Minibinder design against leucine-responsive regulatory protein

The target was the leucine-responsive regulatory protein from Gammaproteobacteria.

Target sequence: MSTTNLQGLDKLDRKILSSLLSNGRESIANLSRNIGLSRTAVAERISRLEKTGIIKGYTAQIRVEKDDRPASSYLLISCEKGKKNNVTEALKELPEVRVTSIVGGAYDIIVLIEAPDLQSIHTLCNEIESFNGIESLNNTVVLHEPIRR

Starting binder: NKKTPIEKLQIIFEAAVARLFDAYRNSPIEEVQETYGAQERLFNLVRESAAEDIKDPEERREFIEFAEERAAFFPVMKEIIEERARAEQ

The two are predicted to dock like this:
């Protein structure tokens, strides 16, 4: 059903994306040379890709692996009426979600998430809050696990 | 939540792109393909359910246009992933 798959992105945009996936530090000068477009034309395309969020500054970054324990949080989620299944289906697609529990009481869902650091936890919470059907989300960071069986 | 539907979808889209770039660079092709499917499904789930909830026709049209512009990323990324898959055979 993907009848509009390349609207707004053409073959030259694809070449730019492919190059940046292989070398996140590829310069406009090199892209211009390799693709055969003027620097101005490449810059305009990169600007559009940045504006849509496909590219977010094409400087390569490698996250330094933390020590032995990534950060964890329990998310306490309340859903809008009739939206619980929509929220749980979206949560399924997040690799950072380790456990999703449907619960009774003050909340509808409790989610255990794991991420490399607290900034990543914060970013993930912002993403989950953007799901359709979230009424509230409370982030409870795990400070320490004195018992794990 | 004070974010507009467009702002929310942009957040979802940017996270999907970031995961796909990371998977592409750091993972075996099978994991990249699995990540692609998950992120495409998530994006489509959110944009479709959010569009249903927008009642003002002009606002909904604007949201759909915004969403379609971003959706164009996924088939392009899929082609790039498939090219890598063939090259690794």
């Amino acid at each position: 059903m993907s009848t509009t798959n390349l609207q707004g992105l053409d073959k030259l945009d694809r070449k730019i994306l492919s190059s940046l996936l292989s070398n996140g530090r590829e310069s406009i000068a090199n892209l211009s040379r390799n693709i055969g477009l003027s620097r101005t034309a490449v810059a305009e395309r990169i600007s559009r890709l940045e504006k849509t969020g496909i590219i977010k500054g094409y400087t390569a970054q490698i996250r330094v692996e933390k020590d032995d324990r990534p950060a964890s949080s329990y998310l306490l989620i309340s859903c809008e009426k009739g939206k619980k299944n929509n929220v749980t289906e979206a949560l399924k697609e997040l690799p950072e979600v380790r456990v999703t529990s449907i619960v009774g009481g003050a909340y509808d869902i409790i989610v255990l998430i794991e991420a490399p650091d607290l900034q990543s936890i914060h970013t993930l919470c912002n993403e989950i809050e953007s799901f359709n059907g979230i009424e509230s989300l409370n982030n409870t960071v795990v400070l320490h696990e004195p018992i794990r069986r | 939540n004070k974010k507009t539907p467009i702002e929310k979808l942009q957040i979802i889209f940017e996270a999907a792109v970031a995961r796909l770039f990371d998977a592409y660079r750091n993972s075996p092709i099978e994991e990249v393909q699995e990540t692609y499917g998950a992120q495409e499904r998530l994006f489509n789930l959110v944009r479709e359910s959010a569009a249903e909830d927008i009642k003002d026709p002009e606002e909904r049209r604007e949201f759909i246009e915004f969403a379609e512009e971003r959706a164009a990323f996924f088939p392009v990324m899929k082609e790039i992933i498939e090219e890598r898959a063939r090259a690794e055979q």

All structures and effects on binding were computed, not measured.

1. Ala72→Gly + Val76→Leu was predicted to be neutral. In the binder's third helix, Gly72 only grazed target Leu9, which alanine had rested against. Leu76 kept valine's contacts with target Leu9 and Arg14 and also reached Leu17, so a small loss and gain may have cancelled. The starting binder was retained.

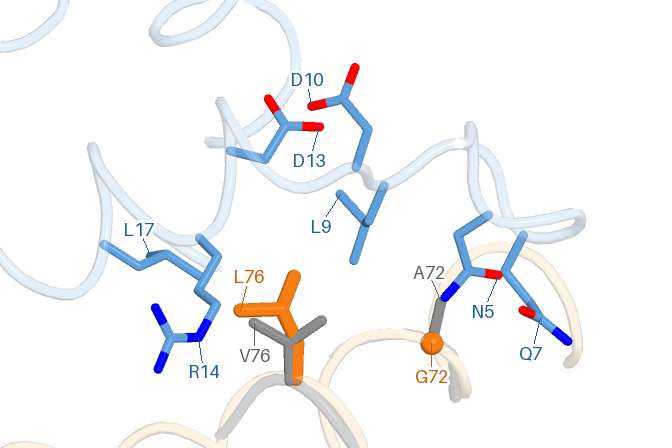
Ala72→Gly + Val76→Leu near target Leu9, Arg14 and Leu17, with old side chains gray, new ones orange and target residues blue. These views use one predicted model apiece and draw its polar contacts as dashes; the description keeps to bonds found in a majority of the models.

2. Gln39→Arg + Phe73→His was predicted to impair binding severely. Gln39, in the second helix, had hydrogen-bonded to the backbone of target Glu93, and Phe73 had lain against target Ile54. The variant could not be placed reliably on the target. A polar histidine plausibly suited the isoleucine poorly, but either mutation could have been responsible.

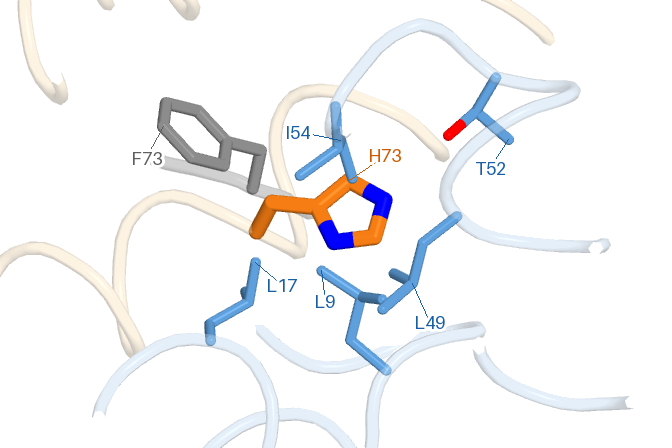
Phe73→His, overlaid on the earlier design's pose, near target Leu9, Thr52 and Ile54.

3. Leu45→Asn + Pro75→Ser left predicted binding essentially unchanged. Binder position 45, in the second helix, traded packing against target Glu89 and Ala90 for a hydrogen bond to Asn86, suggesting that this spot could accept a polar group. Position 75 made no lasting contact as either residue. The pair was not kept.

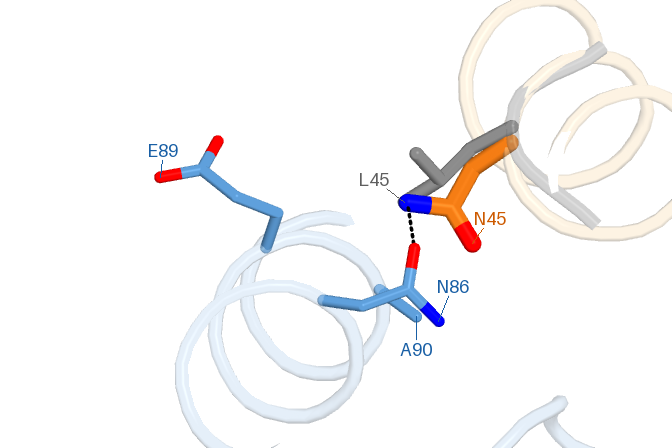
Leu45→Asn beside target Asn86, Glu89 and Ala90.

4. Arg19→Pro + Ile80→Ala was expected to reduce affinity drastically. Arg19, in the first helix, had rested on target Pro95 and formed salt bridges with Glu96 and Glu127. Ile80, in the third, had covered target Arg14, Leu17, Ser18 and Leu21. No dependable binding mode emerged. Losing the charge, shrinking a hydrophobic side chain and putting proline into a helix could all have contributed.

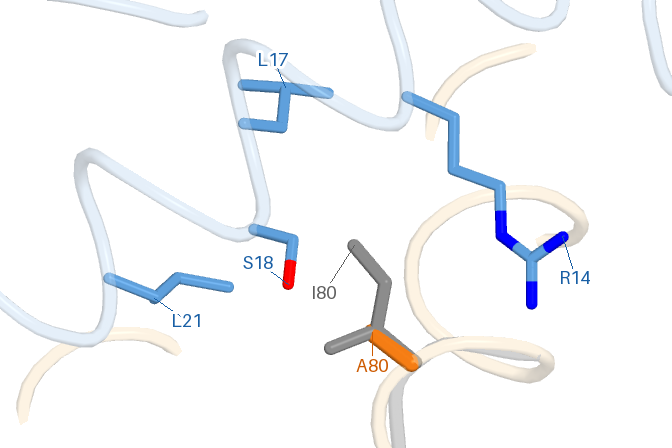
Ile80→Ala, overlaid on the earlier design's pose, facing target Arg14, Leu17, Ser18 and Leu21.

5. Phe73→Met + Glu79→Ile came out level by the score. Met73 kept the contact with target Ile54 and added Leu9 and Thr52, so a flexible hydrophobic chain apparently could replace the ring. Ile79 gave up the glutamate's salt bridge to target Arg14, a loss that was either minor or offset by the methionine. The starting binder remained the best design so far.

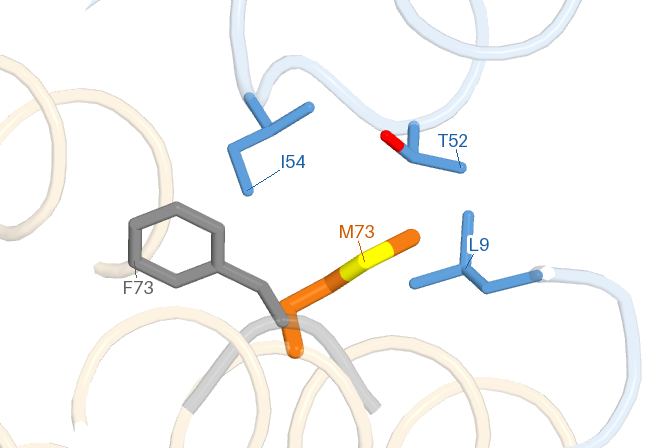
Phe73→Met among target Leu9, Thr52 and Ile54.

6. Leu45→Val + Asp53→Asn was predicted to be strongly deleterious. Val45 lost leucine's packing and only brushed target Asn86. Asn53, further along the second helix, preserved a hydrogen bond to target Asn132 but could not form aspartate's salt bridge with Lys83. Since position 45 had already tolerated asparagine, the missing charge was the likelier cause, though valine's weak helix propensity may have added to it.

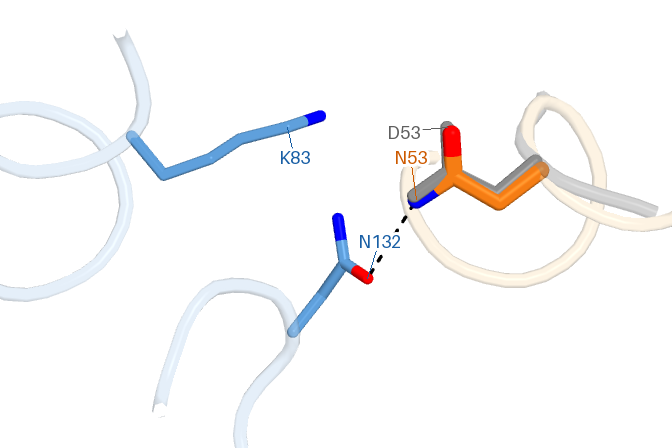
Asp53→Asn beside target Lys83 and Asn132.

7. The prediction for Arg25→Gln + Pro75→Asp was neutral. Like the arginine, binder Gln25 hydrogen-bonded to the backbone of target Leu20 and Leu21, which suggested that a donor mattered more here than a positive charge. Position 75 again stayed clear of the target. Neither mutation was carried forward.

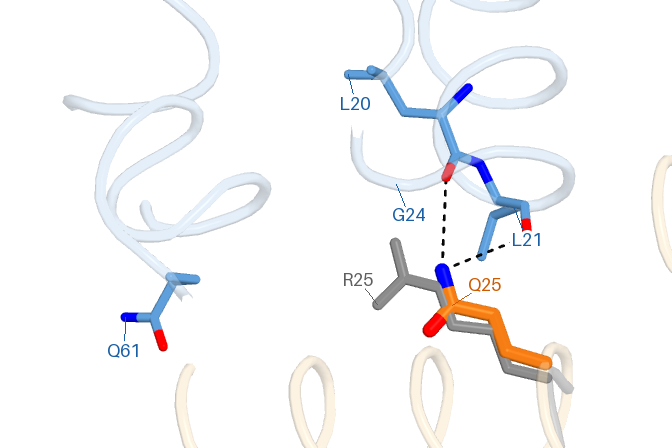
Arg25→Gln near target Leu20, Leu21 and Gly24.

8. Ala38→Arg + Val46→Gln was predicted to improve binding. Both mutations lengthened side chains in the second helix. Arg38 retained alanine's contact with target Glu93 and added a hydrogen bond to the Lys92 backbone. Val46 had scarcely reached the target, whereas Gln46 lay against Phe131 and hydrogen-bonded to the Asn132 backbone. Reaching these main-chain groups probably helped, although the two contributions were not separated. This became the best design so far.

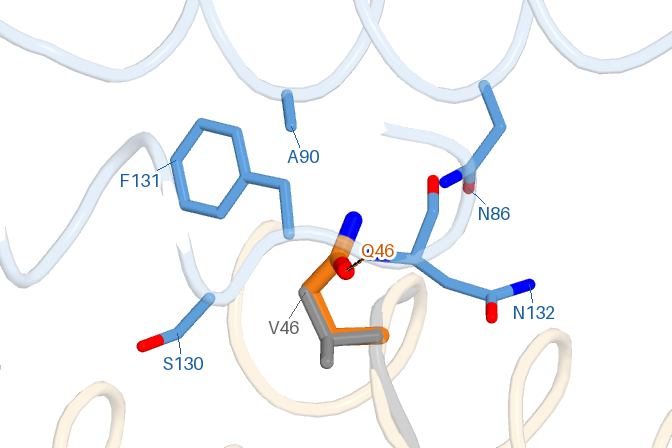
Val46→Gln next to target Ser130, Phe131 and Asn132.

9. Arg19→Leu + Arg41→Gln was far inferior by the score to that new design. Leu19 made no steady contact, forfeiting the salt bridges to target Glu96 and Glu127. Gln41 still touched target Glu93, but with a hydrogen bond in place of a salt bridge, and binder Gln39 lost its bond to the same residue's backbone. This acidic patch appeared to need positive partners.

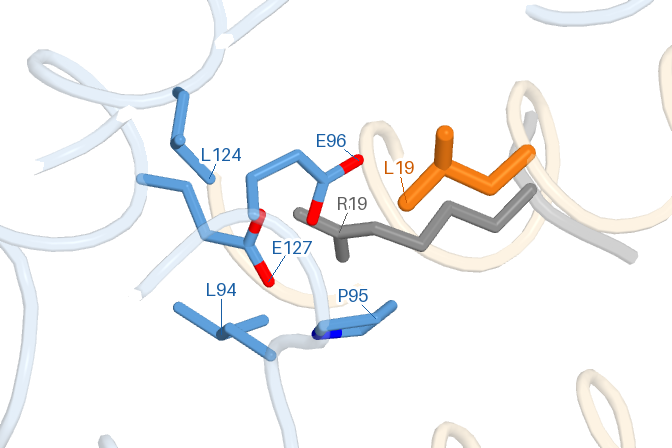
Arg19→Leu facing target Pro95, Glu96 and Glu127.

10. Arg19→Gly + Arg41→Val was also expected to reduce affinity sharply. Gly19 offered nothing to the target's glutamates, Val41 merely leaned on Glu93, and the hydrogen bond from binder Gln39 disappeared again. Every replacement of Arg19 had now fared badly, but always alongside another mutation, so its own share remained uncertain.

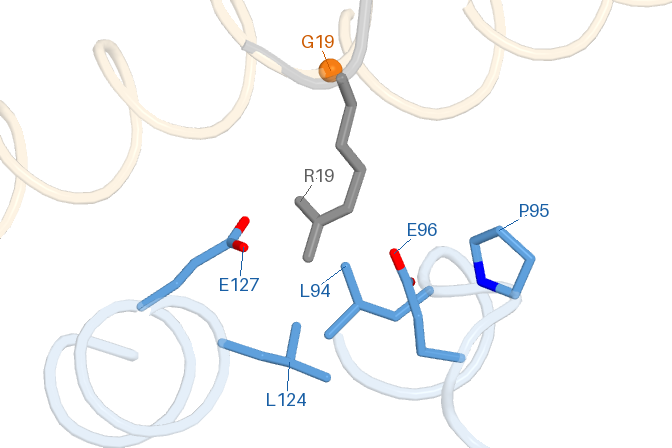
Arg19→Gly opposite target Pro95, Glu96 and Glu127.

11. Leu45→Phe + Ile80→Leu was predicted to be beneficial. Phe45 settled against target Asn86 instead of Glu89 and Ala90. Leu80 kept the contact with target Ser18 but not those with Arg14 and Leu21, and binder Ser49 lost its hydrogen bonds to target Asn132. The contacts did not explain the gain; leucine's greater helix propensity was one possibility. Both mutations joined Arg38 and Gln46 in the best design so far.

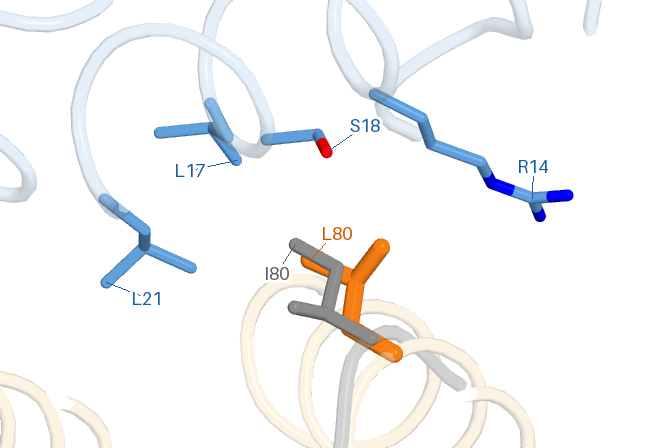
Ile80→Leu near target Arg14, Ser18 and Leu21.

12. Phe45→Gly + Glu48→Tyr made little difference to predicted binding. Gly45 hardly reached target Asn86, and position 48 had no lasting contact before or after. Neighbors may have compensated, as binder Gln46 gained a hydrogen bond to target Asn86 and binder Leu42 met target Leu94. The ring at position 45 thus seemed dispensable, though the variant was not adopted.

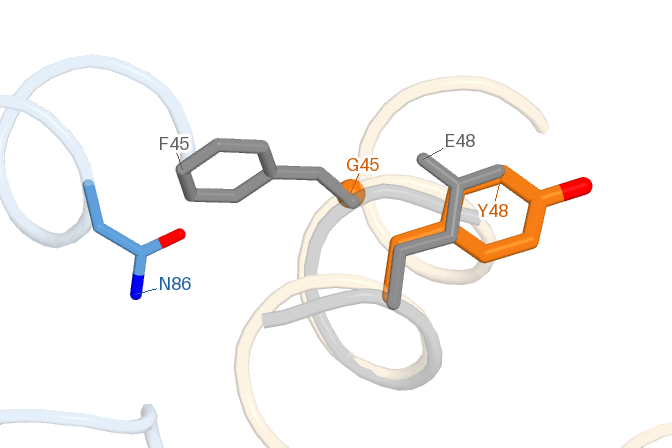
Phe45→Gly + Glu48→Tyr, with target Asn86.

13. Ile12→Gln + Glu14→Tyr was predicted to be neutral too. In the first helix, Gln12 preserved isoleucine's packing against target Ser130 and Phe131 and added hydrogen bonds to Ser130, while Tyr14 lost the contact with target Gly53. The binder shifted, and its Gln10, Phe13 and Val17 let go of target Thr52 and Ile54. Gains on one side may have balanced losses on the other, and the best design so far stood.

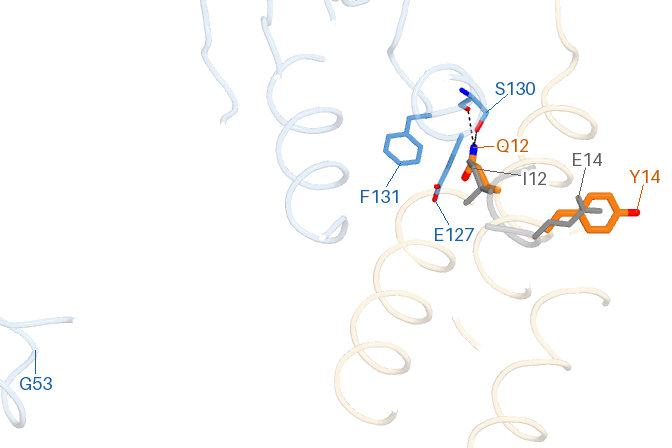
Ile12→Gln + Glu14→Tyr with target Gly53, Ser130 and Phe131.

14. Asp53→Arg + Glu69→Lys was predicted to impair binding. Asp53 had paired with target Lys83 and Asn132 despite lying near the like-charged Glu80. Arg53 formed a salt bridge with that glutamate but abandoned both original partners. Lys69 lost only faint contacts with target Gln7 and Thr52, and the binder moved, loosening its first helix. Together with variant 6, this suggested that pairing with Lys83 was worth the nearby repulsion.

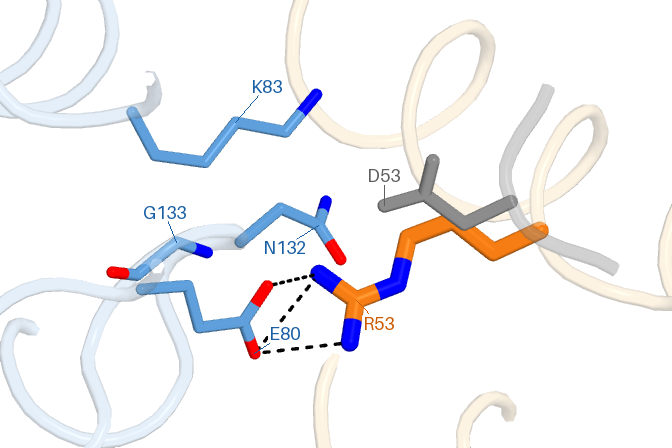
Asp53→Arg among target Glu80, Lys83 and Asn132.

15. Asn1→Ser + Gln46→Ala was inferior by the score. The binder's first residue had no steady contact in either form. Ala46 was too short to touch target Phe131 or hydrogen-bond to the Asn132 backbone. That loss was the likely explanation, and it supported a role for Gln46 in the gain of variant 8.

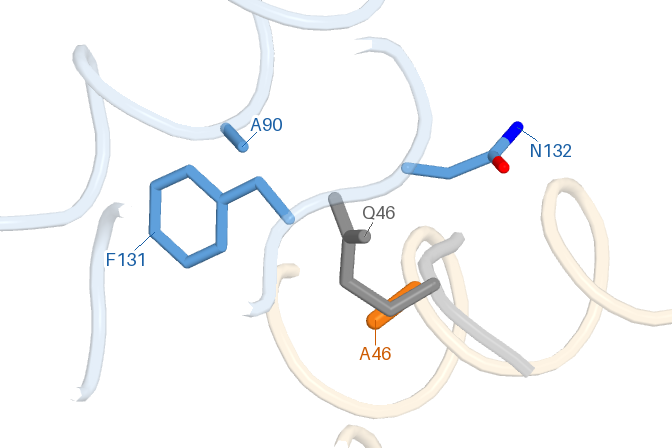
Gln46→Ala near target Phe131 and Asn132.

16. A large drop in affinity was predicted for Lys8→Ile + Val76→Lys. Ile8 touched target Ser130 just as the lysine had, but Lys76 lost valine's hold on target Leu9 and Arg14. The binder shifted, and first-helix contacts with target Thr52, Gly53 and Ile54 vanished. Leucine had been tolerated at position 76, so the probable problem was a positive charge next to a leucine and an arginine.

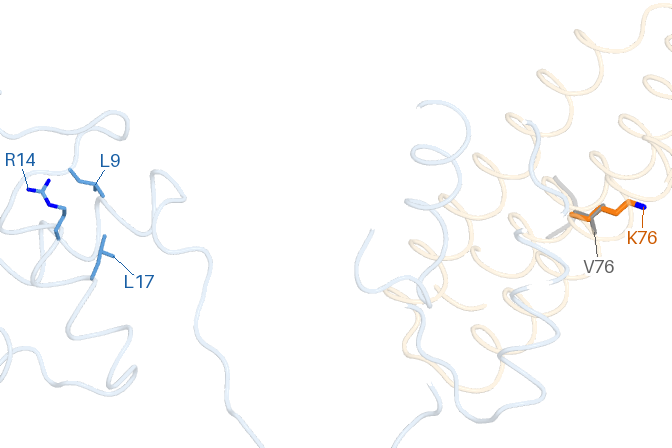
Val76→Lys facing target Leu9, Arg14 and Leu17.

17. Glu14→Lys + Leu42→Ala was predicted to be deleterious. Lys14 lost the contact with target Gly53. Leu42, in the second helix, had nestled among target Ala90, Glu93 and Phe131, whereas alanine reached only Glu93, and the binder again changed position. The same Gly53 contact had been lost without a net penalty in variant 13, which pointed toward the underfilled site at position 42.

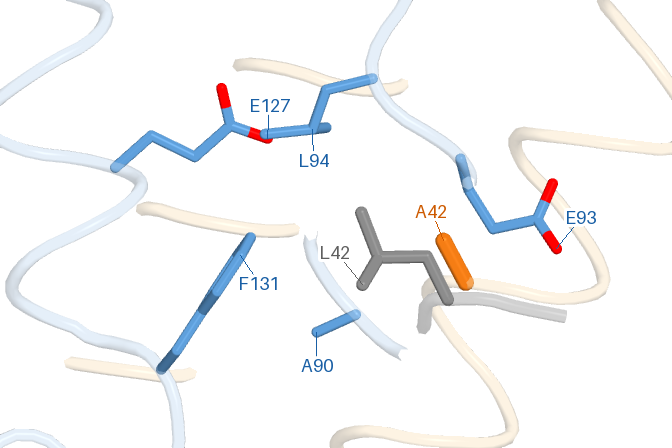
Leu42→Ala beside target Ala90, Glu93 and Phe131.

18. Arg38→Lys + Leu42→His was expected to reduce affinity greatly. Lys38 only skimmed target Lys92 and Glu93, weakening the arginine's contact. His42 touched target Glu93, Leu94 and Phe131 and hydrogen-bonded to Glu127, but lost Ala90. The new bond may not have repaid the cost of placing a polar ring among largely nonpolar neighbors, although the lysine could have shared the blame.

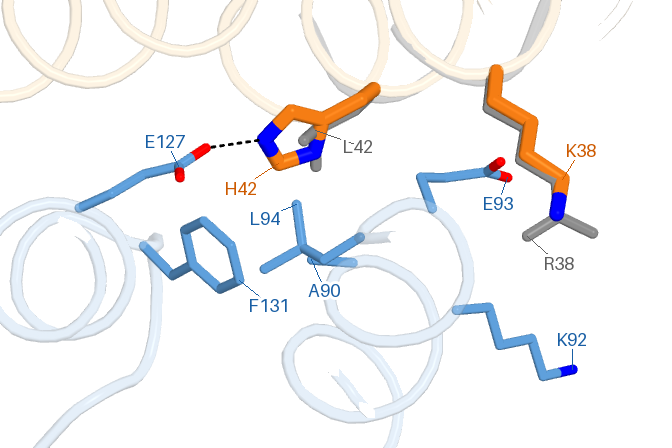
Arg38→Lys + Leu42→His around target Lys92, Glu93, Glu127 and Phe131.

19. Arg41→Lys + Leu42→Phe was predicted to impair binding markedly. Lys41 maintained the salt bridge to target Glu93, and Phe42 kept all of leucine's partners while adding target Leu94. The contacts alone did not account for the result. The rigid ring may have fitted less well than leucine, or lysine may have been a poor substitute for arginine.

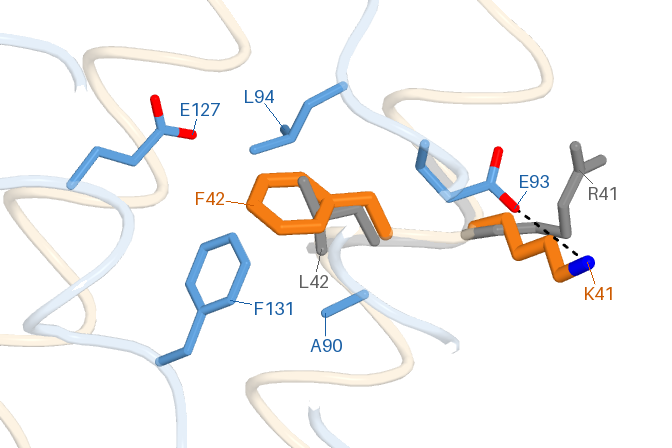
Arg41→Lys + Leu42→Phe by target Ala90, Glu93, Leu94 and Phe131.

The best design overall was variant 11, carrying Ala38→Arg + Leu45→Phe + Val46→Gln + Ile80→Leu. It was predicted to bind better than the starting binder, and its interface was modelled with confidence.

Final binder: NKKTPIEKLQIIFEAAVARLFDAYRNSPIEEVQETYGRQERLFNFQRESAAEDIKDPEERREFIEFAEERAAFFPVMKELIEERARAEQ

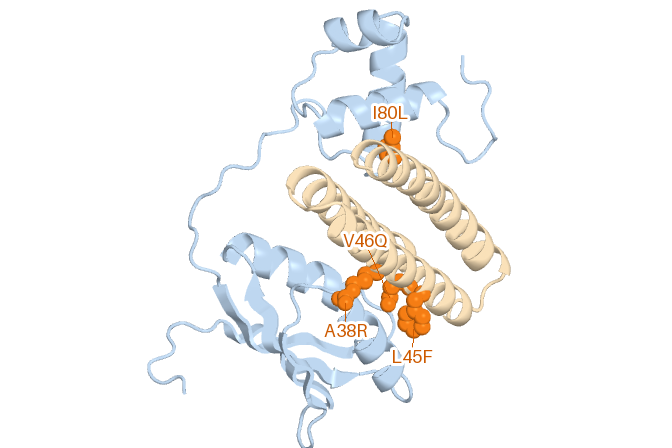
The final complex, with the target pale blue, the binder pale orange and side chains that differ from the start as orange spheres.

Because mutations came in pairs, the preference at any one position was an inference. On the target's acidic patch, the predictions favored binder Arg19 against Glu96 and Glu127, with Arg38 and Arg41 beside Glu93. Next to them, they favored leucine at binder position 42 against target Ala90 and Phe131, as variants with alanine or a ring there all fared worse. They also favored a long polar side chain, Gln46, reaching target Phe131 and the Asn132 backbone, and a negative charge, Asp53, opposite target Lys83.

Along the binder's third helix, the predictions favored hydrophobic residues: phenylalanine or methionine at 73 against target Ile54, valine or leucine at 76 against target Leu9 and Arg14, and leucine at 80 against target Ser18. Binder positions 12, 45, 48, 75 and 79 looked more permissive, and arginine or glutamine served at 25.

The changes to avoid, by these predictions, were removing the arginines that face the target's glutamates, neutralizing or reversing Asp53, shortening the side chains at 42, 46 or 80, and putting bulky rings at 42 or polar and charged groups at 73 and 76.